The target is a DUF3861 domain-containing protein, and the sequence used here may be only one domain of it.

Target sequence: MKQHQYHVTVQHLKNAKGEASTYTERLEFYAGNHDDIFEIVERLKKADFFDDETTKSFGVGLKLFSEVMLENRDHPLFQEFLPQFGQFMKNLKQLVKTQSS

The site is mostly helical. One stretch, L82 to T98, offers greasy residues (L82, P83, F85, M89, L92, L95) interleaved with lysines (K90, K93, K97). Beside it lie E39, I40, R43, L44, L62, K63 and L70, also in helices, and the loop residues M1, H34, D35 and R73. It is therefore a surface of oily patches ringed by charge, most of it positive.

The binder is an antibody Fv with a heavy chain (HC) and a light chain (LC). Residues are numbered sequentially along each chain as shown, not by an antibody scheme.

Starting binder, HC then LC: VH: QVQLQESGGGLVQPRGSLKLSCAASGFTFSNYYMNWVRQAPGKGLEWVARILDKVISYATYYADSVRDRFTISRDDSQSMLYLQMNNLKTEDTGIYYCVREGFNGAFDYWGQGTTLTVSS VL: DIQLTQSPSSLAVSAGEKVTMNCKSSQNLRDILFGVILLAWYRQKPGQSPKLLIYWASIRDSGVPDRFTGSGSGTDFTLTISSVQAEDLAVYYCKQDEDLPTFGGGTKLEIK

Here is the predicted structure of the unmutated complex.
């Protein structure tokens, strides 16, 4: 099965009060995905729903979360939710089409 | 339980008009994309038209064979789907199915169909 | 439009035999946003409306017997019935919905 391979890093910068982080290590992990997340972000960016930073957060989050669900669709957490997420994705696809020229 | 009931089929002359209706029950109609699919006598299935939900402003799509002649519409308050068919041709003859599009993208519920015959 | 070509157009087998039928797409089928294959299989028994069997190329709809298996990716898809029963007499259609939906021409299955 062909997948793109990613190294994901999350660095905590400031707490909710605006104070500098006390974490000295990053949250790091590897993730596979059948799709090129860079290409997905660029397509979402052209649809112009959000500013640049929000689009990256939305696109990366969407693809990381959806791959976990699709690879674990038998898990009780996902069984009834996955079809509803499918409708959300269908609506997103149609909105992206109407914004692209 | 999901039910889809088509009505309004009949015999029409070429270049005539007819409006099909579909009454839906047993599910939250407004949450689903709806479709019409037809089947000519002894032939295969042909998708005709799709109407989306409120989130996408009820966008509509048509097969090339019916574009500009057919209009799909819906009334979510009455759970009704419609197909207005104008300038009918003999090749439009067939059974017309009201079809629900499930969240997984498949056509998961089909009505019994209503028959349109376009003949001189 | 994406064209689907089904083969064979018809076949006849004895009850208990294995049947494989094919659906070939003119383009690769993959929904890049959701990551699923929008390819489904439908069964239409004589005088009846079509019924969904398989969605996303390989997932059986609720209540569909285990003898029905969908597989494939890219442009080549198959529906397999592992042990055909008399009630499987029907026409089988594949459908794609990557862009606008289109159906294959159907495969008619007869039981000897």
């Amino acid at each position: 099965m062909k997948q793109h391979q990613y190294h994901v890093t999350v660095q905590h910068l400031k707490n909710a009060k605006g104070e500098a982080s006390t974490y000295t290590e990053r949250l790091e992990f590897y993730a596979g995905n059948h799709d090129d997340i860079f290409e997905i972000v660029e397509r979402l960016k052209k649809a112009d729903f959000f500013d640049d930073e929000t689009t990256k957060s939305f696109g990366v989050g969407l693809k990381l979360f959806s791959e976990v669900m699709l690879e674990n669709r038998d898990h009780p957490l996902f069984q009834e939710f996955l079809p509803q997420f499918g409708q959300f994705m269908k609506n997103l696809k149609q909105l992206v089409k109407t914004q692209s020229s | 339980q999901v039910q889809l009931q088509e009505s309004g089929g009949g015999l029409v002359q070429p270049r005539g008009s007819l409006k099909l209706s579909c009454a839906a029950s047993g599910f939250t109609f407004s949450n689903y994309y709806m479709n019409w699919v037809r089947q000519a006598p002894g032939k295969g299935l042909e998708w005709v038209a799709r109407i989306l939900d409120k989130v996408i402003s009820y966008a509509t799509y048509y097969a090339d064979s019916v574009r500009d002649r057919f209009t799909i519409s819906r009334d979510d308050s009455q759970s009704m789907l419609y197909l207005q068919m104008n300038n009918l041709k003999t090749e439009d003859t067939g059974i017309y199915y009201c079809v629900r599009e499930g969240f997984n993208g498949a056509f998961d519920y089909w009505g019994q169909g209503t028959t349109l015959t376009v003949s001189s | 439009d994406i064209q689907l070509t089904q083969s064979p157009s018809s076949l006849a087998v004895s009850a208990g035999e294995k049947v494989t039928m094919n659906c070939k797409s003119s383009q690769n089928l993959r929904d890049i946003l959701f990551g699923v294959i929008l390819l489904a299989w439908y069964r239409q028994k004589p005088g009846q409306s079509p019924k969904l069997l398989i969605y996303w190329a390989s997932i059986r709809d609720s209540g569909v017997p285990d003898r029905f298996t969908g597989s494939g990716s890219g442009t080549d898809f198959t529906l397999t019935i592992s042990s055909v029963q008399a009630e499987d007499l029907a026409v089988y259609y594949c459908k794609q919905d990557e862009d606008l939906p289109t159906f294959g021409g159907g495969t008619k299955l007869e039981i000897k």

In the starting model, HC sits mainly over K90, N91 and Q94, with F103 reaching P83, Q84 and Q87. LC covers I40, K63, L70, F85 and M89 with its long CDR-L1 loop. Acidic binder residues face lysines: HC E101 pairs with K90, LC E98 with K93 and LC D99 with K97. Both the structures and the verdicts on binding below are computed from models of the complex; none of it is measured. Each mutant is compared with the current lead, which at first is the starting binder.

Does LC F34→T impair binding of this binder to the target?
Result: Yes, binding is predicted to be impaired. F34, in CDR-L1, lies against the target's L70, F85, G86 and M89. The model gives no reliable placement for T34. Threonine is smaller and has no aromatic ring, so it probably cannot cover this oily patch as F34 does. The lead stays as it is.

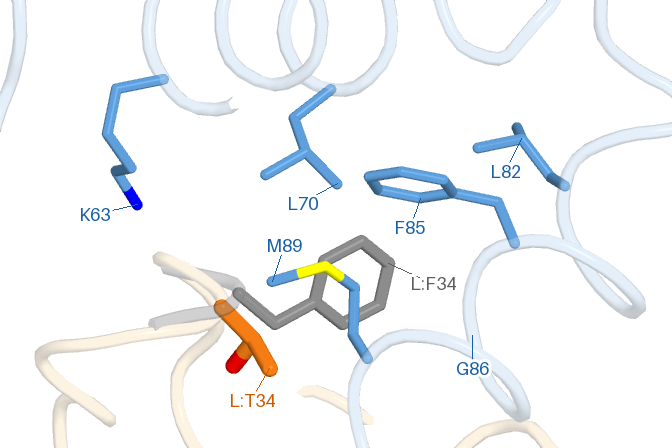
Close-up of LC F34→T with target residues L70, L82, F85, G86 and M89; the old side chain is gray, the new one orange and the target's residues blue. Throughout, dashed lines are the polar contacts of just the one model drawn; a bond that most other predictions lack is treated as absent in the text.

Judge the LC L33→N variant: does binding to the target drop?
Result: Yes, it drops sharply, by prediction. L33 is the neighbor of F34 in CDR-L1. Its side chain packs against the target's I40 and K93, while its backbone hydrogen-bonds to K63. N33 has no dependable position in the model. The likely cost is a polar group where a greasy one was making contact. The lead is unchanged.

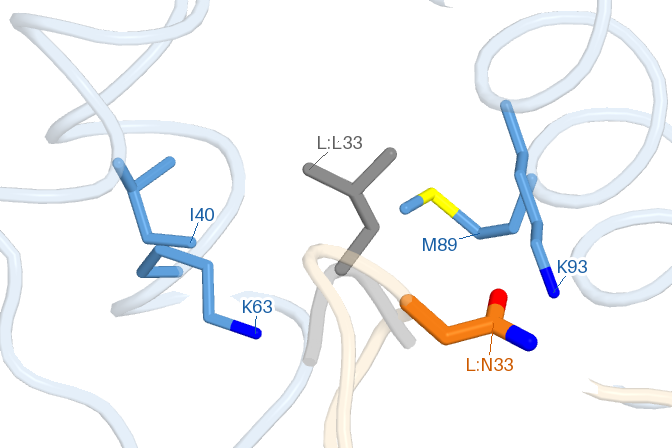
Close-up of LC L33→N with target residues I40, K63, M89 and K93.

Rate HC Y33→W + LC L33→D + LC E98→Y as a modification to the binder's binding.
Result: Harmful, most likely, and by a wide margin. In the lead, HC Y33 in CDR-H1 packs on K90 and hydrogen-bonds to N91. LC L33 touches I40 and K93, and LC E98 in CDR-L3 forms a salt bridge with K93 as well as a backbone hydrogen bond to it. None of the three new side chains is placed with confidence. Losing the greasy L33 and the charge of E98 may both hurt, but the mutations come together and the blame cannot be divided. The lead stands.

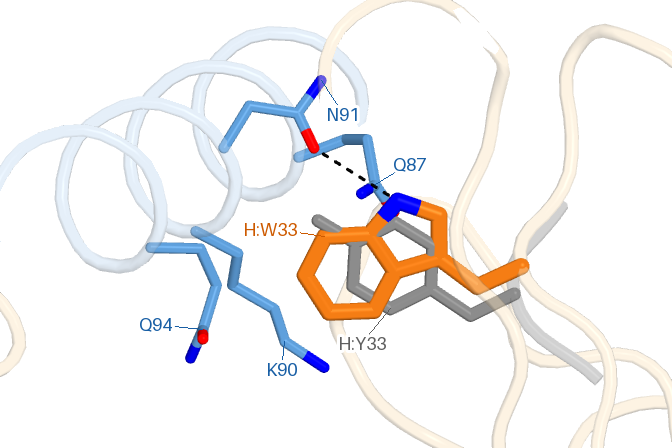
Close-up of HC Y33→W with target residues Q87, K90, N91 and Q94.

Is HC Y33→F + V55→N + F103→Q likely to strengthen binding?
Result: No, it probably weakens it a great deal. Y33 contacts K90 and N91, V55 in CDR-H2 packs on N91, and F103 in CDR-H3 lies over P83, Q84 and Q87. The replacements have no trustworthy pose. Two of them swap a greasy side chain for a polar amide, which plausibly costs contact, though the model does not show which mutation matters most. The lead is kept.

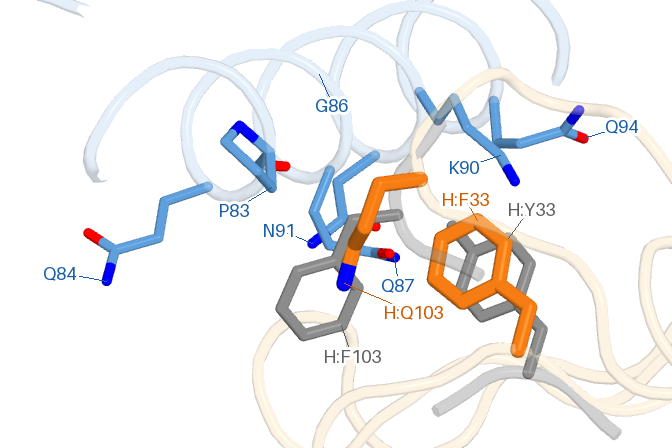
Close-up of HC Y33→F and F103→Q with target residues P83, Q84, Q87, K90, N91 and Q94.

Good or bad for binding: LC L33→E?
Result: Bad, and severely so in the prediction. This is the position that contacts I40 and K93 through its side chain and K63 through its backbone. Glutamate could in principle attract the nearby lysines, yet the model finds no settled place for E33. As with asparagine, the likely problem is a polar side chain replacing a greasy one. The lead does not change.

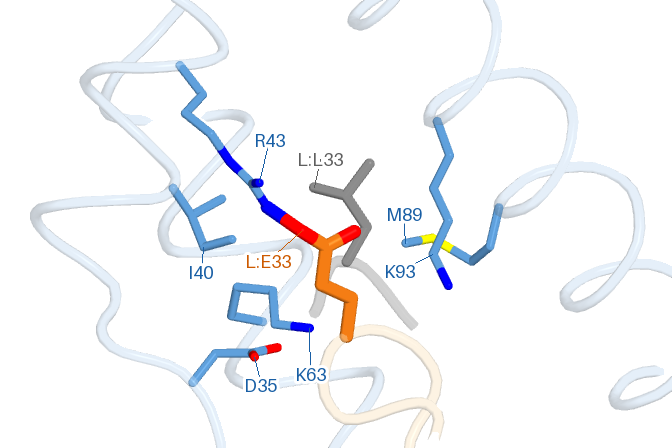
Close-up of LC L33→E with target residues D35, I40, R43, K63, M89 and K93.

Does HC L52→Q impair binding of this binder to the target?
Result: Yes, the prediction is for impaired binding. L52, in CDR-H2, packs on the target's Q94. Q52 is of similar length but polar, and its position is uncertain. Leucine's greasy surface probably suits this contact better than a second amide does. The lead remains the starting binder.

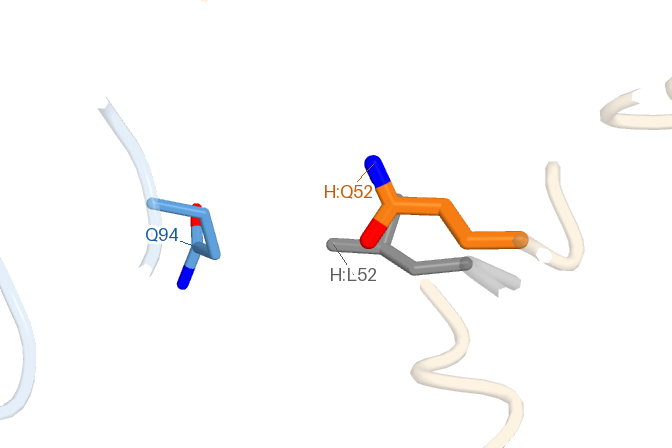
Close-up of HC L52→Q with target residue Q94.

Judge the HC Y33→W variant: does binding to the target drop?
Result: No, it is predicted to climb, and by a lot. Y33 packs on K90 and hydrogen-bonds to N91. W33 packs on K90, N91 and Q94, so the larger aromatic surface likely covers more of the helix. There is a small loss elsewhere, as LC L33 no longer packs on I40. This mutant becomes the current lead, and W33 is carried forward.

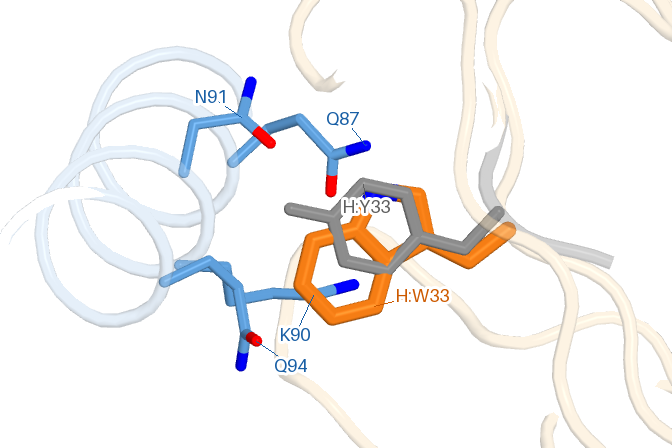
Close-up of HC Y33→W with target residues Q87, K90, N91 and Q94.

Rate LC F34→R as a modification to the binder's binding.
Result: Harmful, most likely, with a large predicted loss. In the current lead, F34 packs on L70, L82, F85, G86 and M89. R34 keeps only M89 and adds K90. Nearby, LC D31 gains a salt bridge with K93 and L33 regains I40, but these do not rescue the mutant. The broad oily contact of the phenylalanine is probably what is missed. The lead keeps F34.

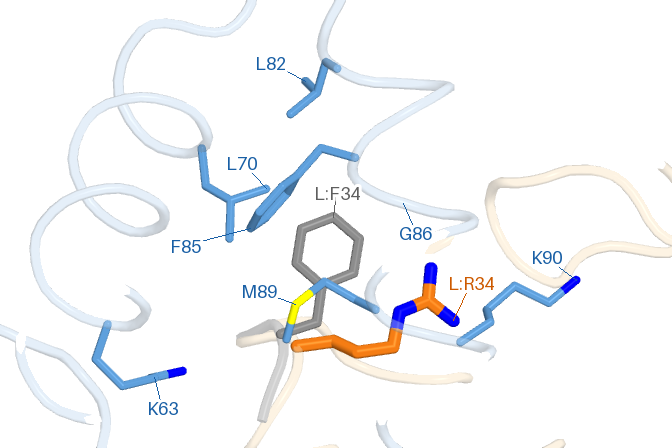
Close-up of LC F34→R with target residues L70, L82, F85, G86, M89 and K90.

Is LC L33→Q + L38→Q + E98→L likely to strengthen binding?
Result: No, it probably weakens it substantially. L33 packs on K93 and makes its backbone hydrogen bond to K63, L38 only grazes K93, and E98 holds K93 by charge and by backbone. The model is unsure where all three new side chains go. Polar Q33 in a greasy contact is a plausible cause, but the set cannot be untangled. The lead stays put.

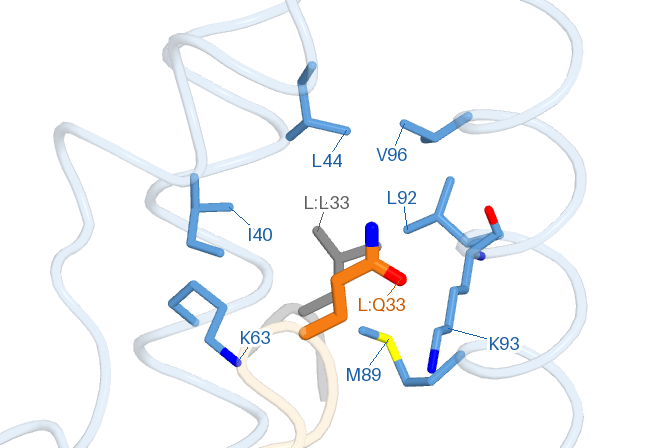
Close-up of LC L33→Q with target residues I40, K63, M89, L92 and K93.

Good or bad for binding: HC L52→W?
Result: Bad, with a large predicted drop. L52 rests on Q94, and W52 finds no reliable pose there. Tryptophan is greasy, so polarity cannot be the objection; its bulk is the likelier one. The lead retains L52.

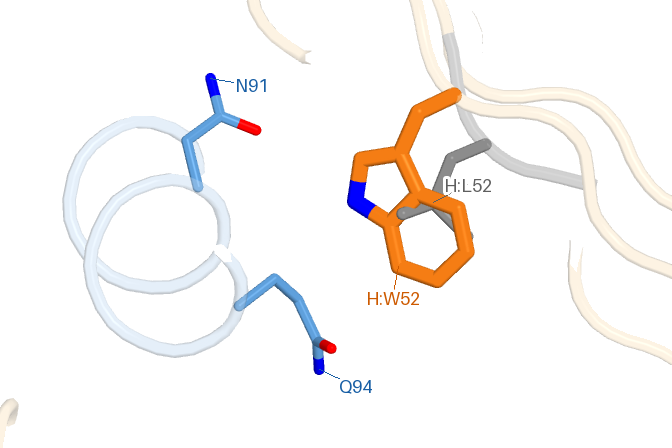
Close-up of HC L52→W with target residues N91 and Q94.

Does LC I32→V impair binding of this binder to the target?
Result: Yes, impaired binding is predicted. I32, in CDR-L1, packs on D35 and R43, and its backbone hydrogen-bonds to K63. V32 keeps the backbone bond but loses both side-chain contacts. Valine is one carbon shorter, which probably leaves it short of the target. The lead keeps I32.

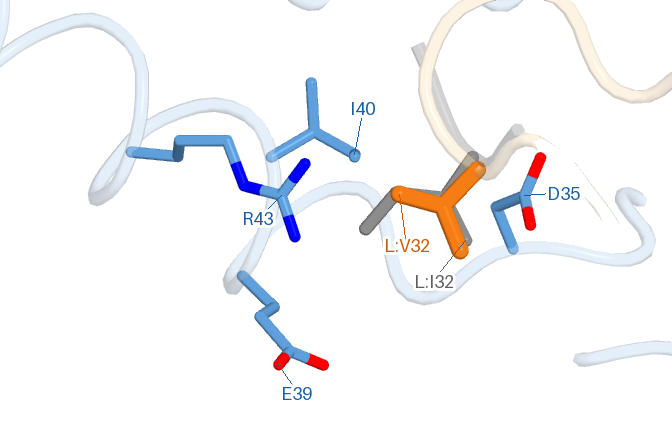
Close-up of LC I32→V with target residues D35, E39, I40 and R43.

Judge the LC I32→F variant: does binding to the target drop?
Result: Yes, the model expects it to drop. F32 still packs on R43 but gives up D35 and the backbone hydrogen bond to K63. LC D31 gains a salt bridge with K93, which does not make up the difference. The bulkier ring may sit less well here than isoleucine. The lead is again unchanged.

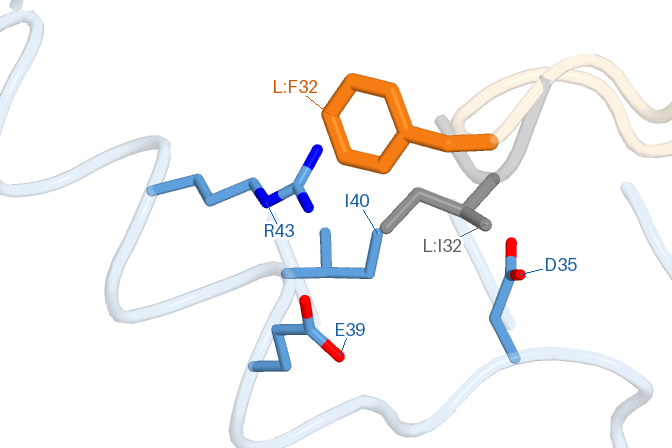
Close-up of LC I32→F with target residues D35, E39, I40 and R43.

Rate HC I56→V + LC I32→D + LC E98→L as a modification to the binder's binding.
Result: Beneficial, most likely. HC V56 in CDR-H2 keeps all of I56's contacts: N91, Q94 and L95. LC D32 packs on D35 and I40, keeps the backbone bond to K63 and forms a salt bridge with R43, although it also sits near the like-charged E39. LC L98 gives up the salt bridge with K93 but keeps the backbone bond, while LC D31 now pairs with K93. HC Y61 adds packing on Q94 and K97; HC W33 loses Q94, and LC F34 loses L70 and L82. The new charge pairing with R43 may help, but no single mutation can claim the gain. All three join W33 in the new current lead.

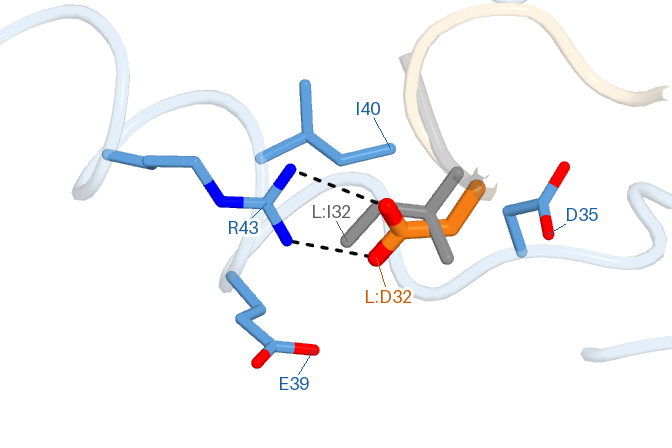
Close-up of LC I32→D with target residues D35, E39, I40 and R43.

Is HC L52→S + V56→T + F103→M likely to strengthen binding?
Result: No, it probably weakens it heavily. S52 has no lasting contact with the target, where L52 packed on Q94. T56 keeps V56's contacts with N91, Q94 and L95. M103 holds P83 and Q87, adding a backbone-to-backbone hydrogen bond with Q87, but loses Q84. Elsewhere, HC N31 loses its backbone bond to Q87, W33 trades N91 for Q94, and Y61 drops K97. The short, polar S52 is a plausible weak point, not a proven one. The lead holds.

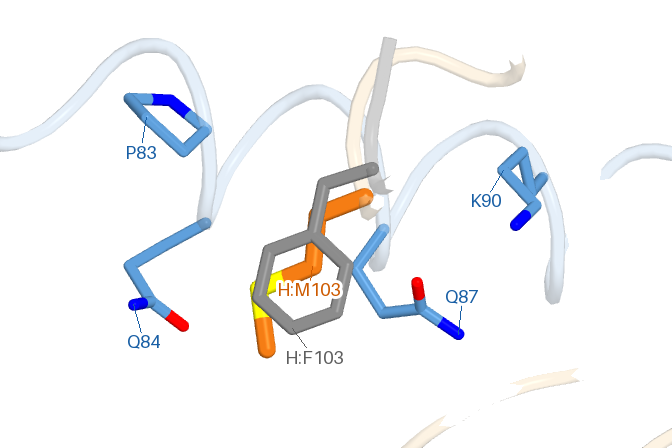
Close-up of HC F103→M with target residues P83, Q84, Q87 and K90.

Good or bad for binding: HC W33→Y?
Result: Neither good nor bad, by prediction. W33 packs on K90 and N91 and hydrogen-bonds to N91; Y33 keeps the K90 packing and the hydrogen bond. LC F34 regains L70, while HC Y61 loses K97. Both side chains are aromatic and polar enough to hydrogen-bond, which may be why they now score alike. The contacts do not explain why tryptophan's earlier advantage disappears in this background. The lead keeps W33.

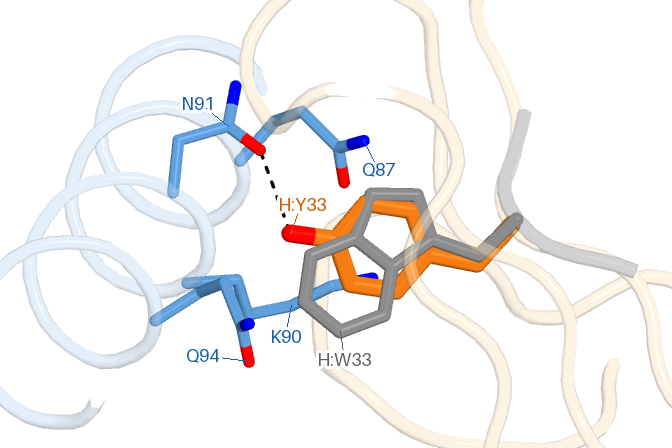
Close-up of HC W33→Y with target residues Q87, K90, N91 and Q94.

Does HC V56→L + LC L33→R + LC L38→F impair binding of this binder to the target?
Result: Yes, binding is predicted to be strongly impaired. V56 packs on N91, Q94 and L95. LC L33 now packs on M89, L92 and K93 and keeps its backbone bond to K63, while L38 has only marginal contact with K93. No replacement is placed with confidence. Arginine brings positive charge close to two lysines, a likely source of trouble, but the three mutations are not separated. The lead is untouched.

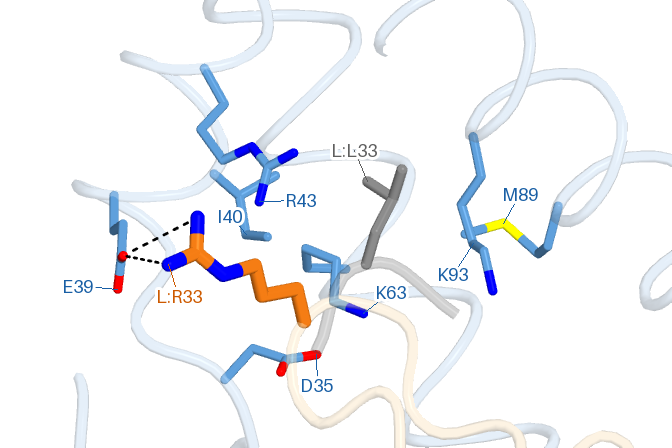
Close-up of LC L33→R with target residues I40, R43, K63, M89 and K93.

Judge the HC V56→S variant: does binding to the target drop?
Result: Yes, it is expected to drop. S56 has only faint contact with N91 and Q94 and none with L95. Around it, HC N31 loses its backbone bond to Q87, and W33 loses both its packing on N91 and its hydrogen bond to it. Serine is smaller and more polar than valine, so it probably leaves this patch poorly covered. The lead keeps V56.

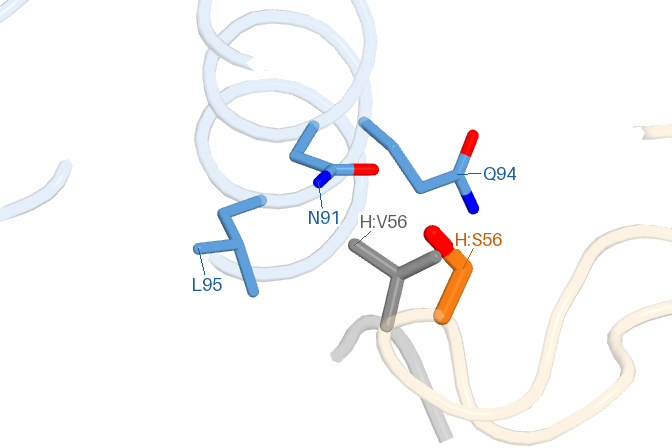
Close-up of HC V56→S with target residues N91, Q94 and L95.

The best design overall is thus the lead carrying HC Y33→W and I56→V with LC I32→D and E98→L. Its predicted binding is far better than that of the starting binder, and its interface is modeled with confidence.

Final binder, HC then LC: VH: QVQLQESGGGLVQPRGSLKLSCAASGFTFSNYWMNWVRQAPGKGLEWVARILDKVVSYATYYADSVRDRFTISRDDSQSMLYLQMNNLKTEDTGIYYCVREGFNGAFDYWGQGTTLTVSS VL: DIQLTQSPSSLAVSAGEKVTMNCKSSQNLRDDLFGVILLAWYRQKPGQSPKLLIYWASIRDSGVPDRFTGSGSGTDFTLTISSVQAEDLAVYYCKQDLDLPTFGGGTKLEIK

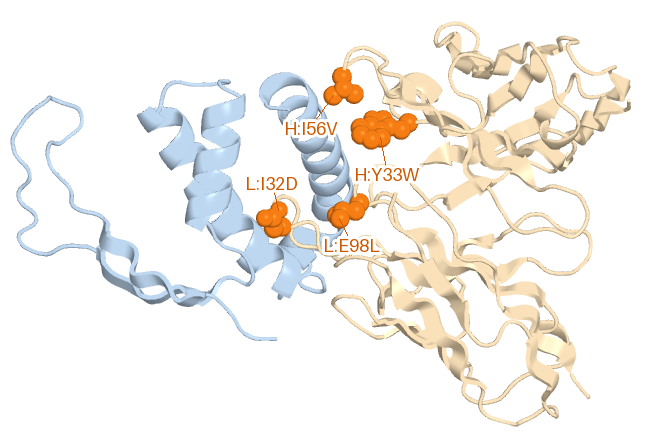
The whole final complex, target pale blue and binder pale orange, with the side chains that differ from the start as orange spheres.

What does this target want from a binder? The predictions favor greasy side chains of the right size over the oily patches, with charge kept for the rim. At LC 34, phenylalanine covers L70, F85, G86 and M89, and both threonine and arginine fare worse. At LC 33, leucine is favored: asparagine and glutamate each do much worse alone, and aspartate, glutamine and arginine appear only in losing combinations. At HC 52, leucine suits Q94 better than glutamine or the oversized tryptophan; serine fails only in company.

HC 33 calls for a large aromatic over K90 and N91. Tryptophan beats tyrosine in the starting background but merely matches it in the later one. HC 56 favors a compact, greasy residue against N91, Q94 and L95. Valine sits in the best design, serine alone is worse, and threonine and leucine are seen only in losing groups. HC F103 covers P83, Q84 and Q87, and its replacements, glutamine and methionine, were likewise never tested alone.

LC 32 is subtler. Isoleucine outdoes valine and phenylalanine, yet aspartate, which can pair with R43, belongs to a winning trio whose credit is shared. LC 98 can apparently lose its acid when that trio changes together, with LC D31 pairing with K93 instead. Elsewhere, opposite charges look worth keeping, though they are untested here: HC E101 with K90, LC D99 with K97 and LC R30 with D35. The main things to avoid are polar side chains in the greasy contacts at LC 33, LC 34, HC 52 and HC 56, and excess bulk at HC 52.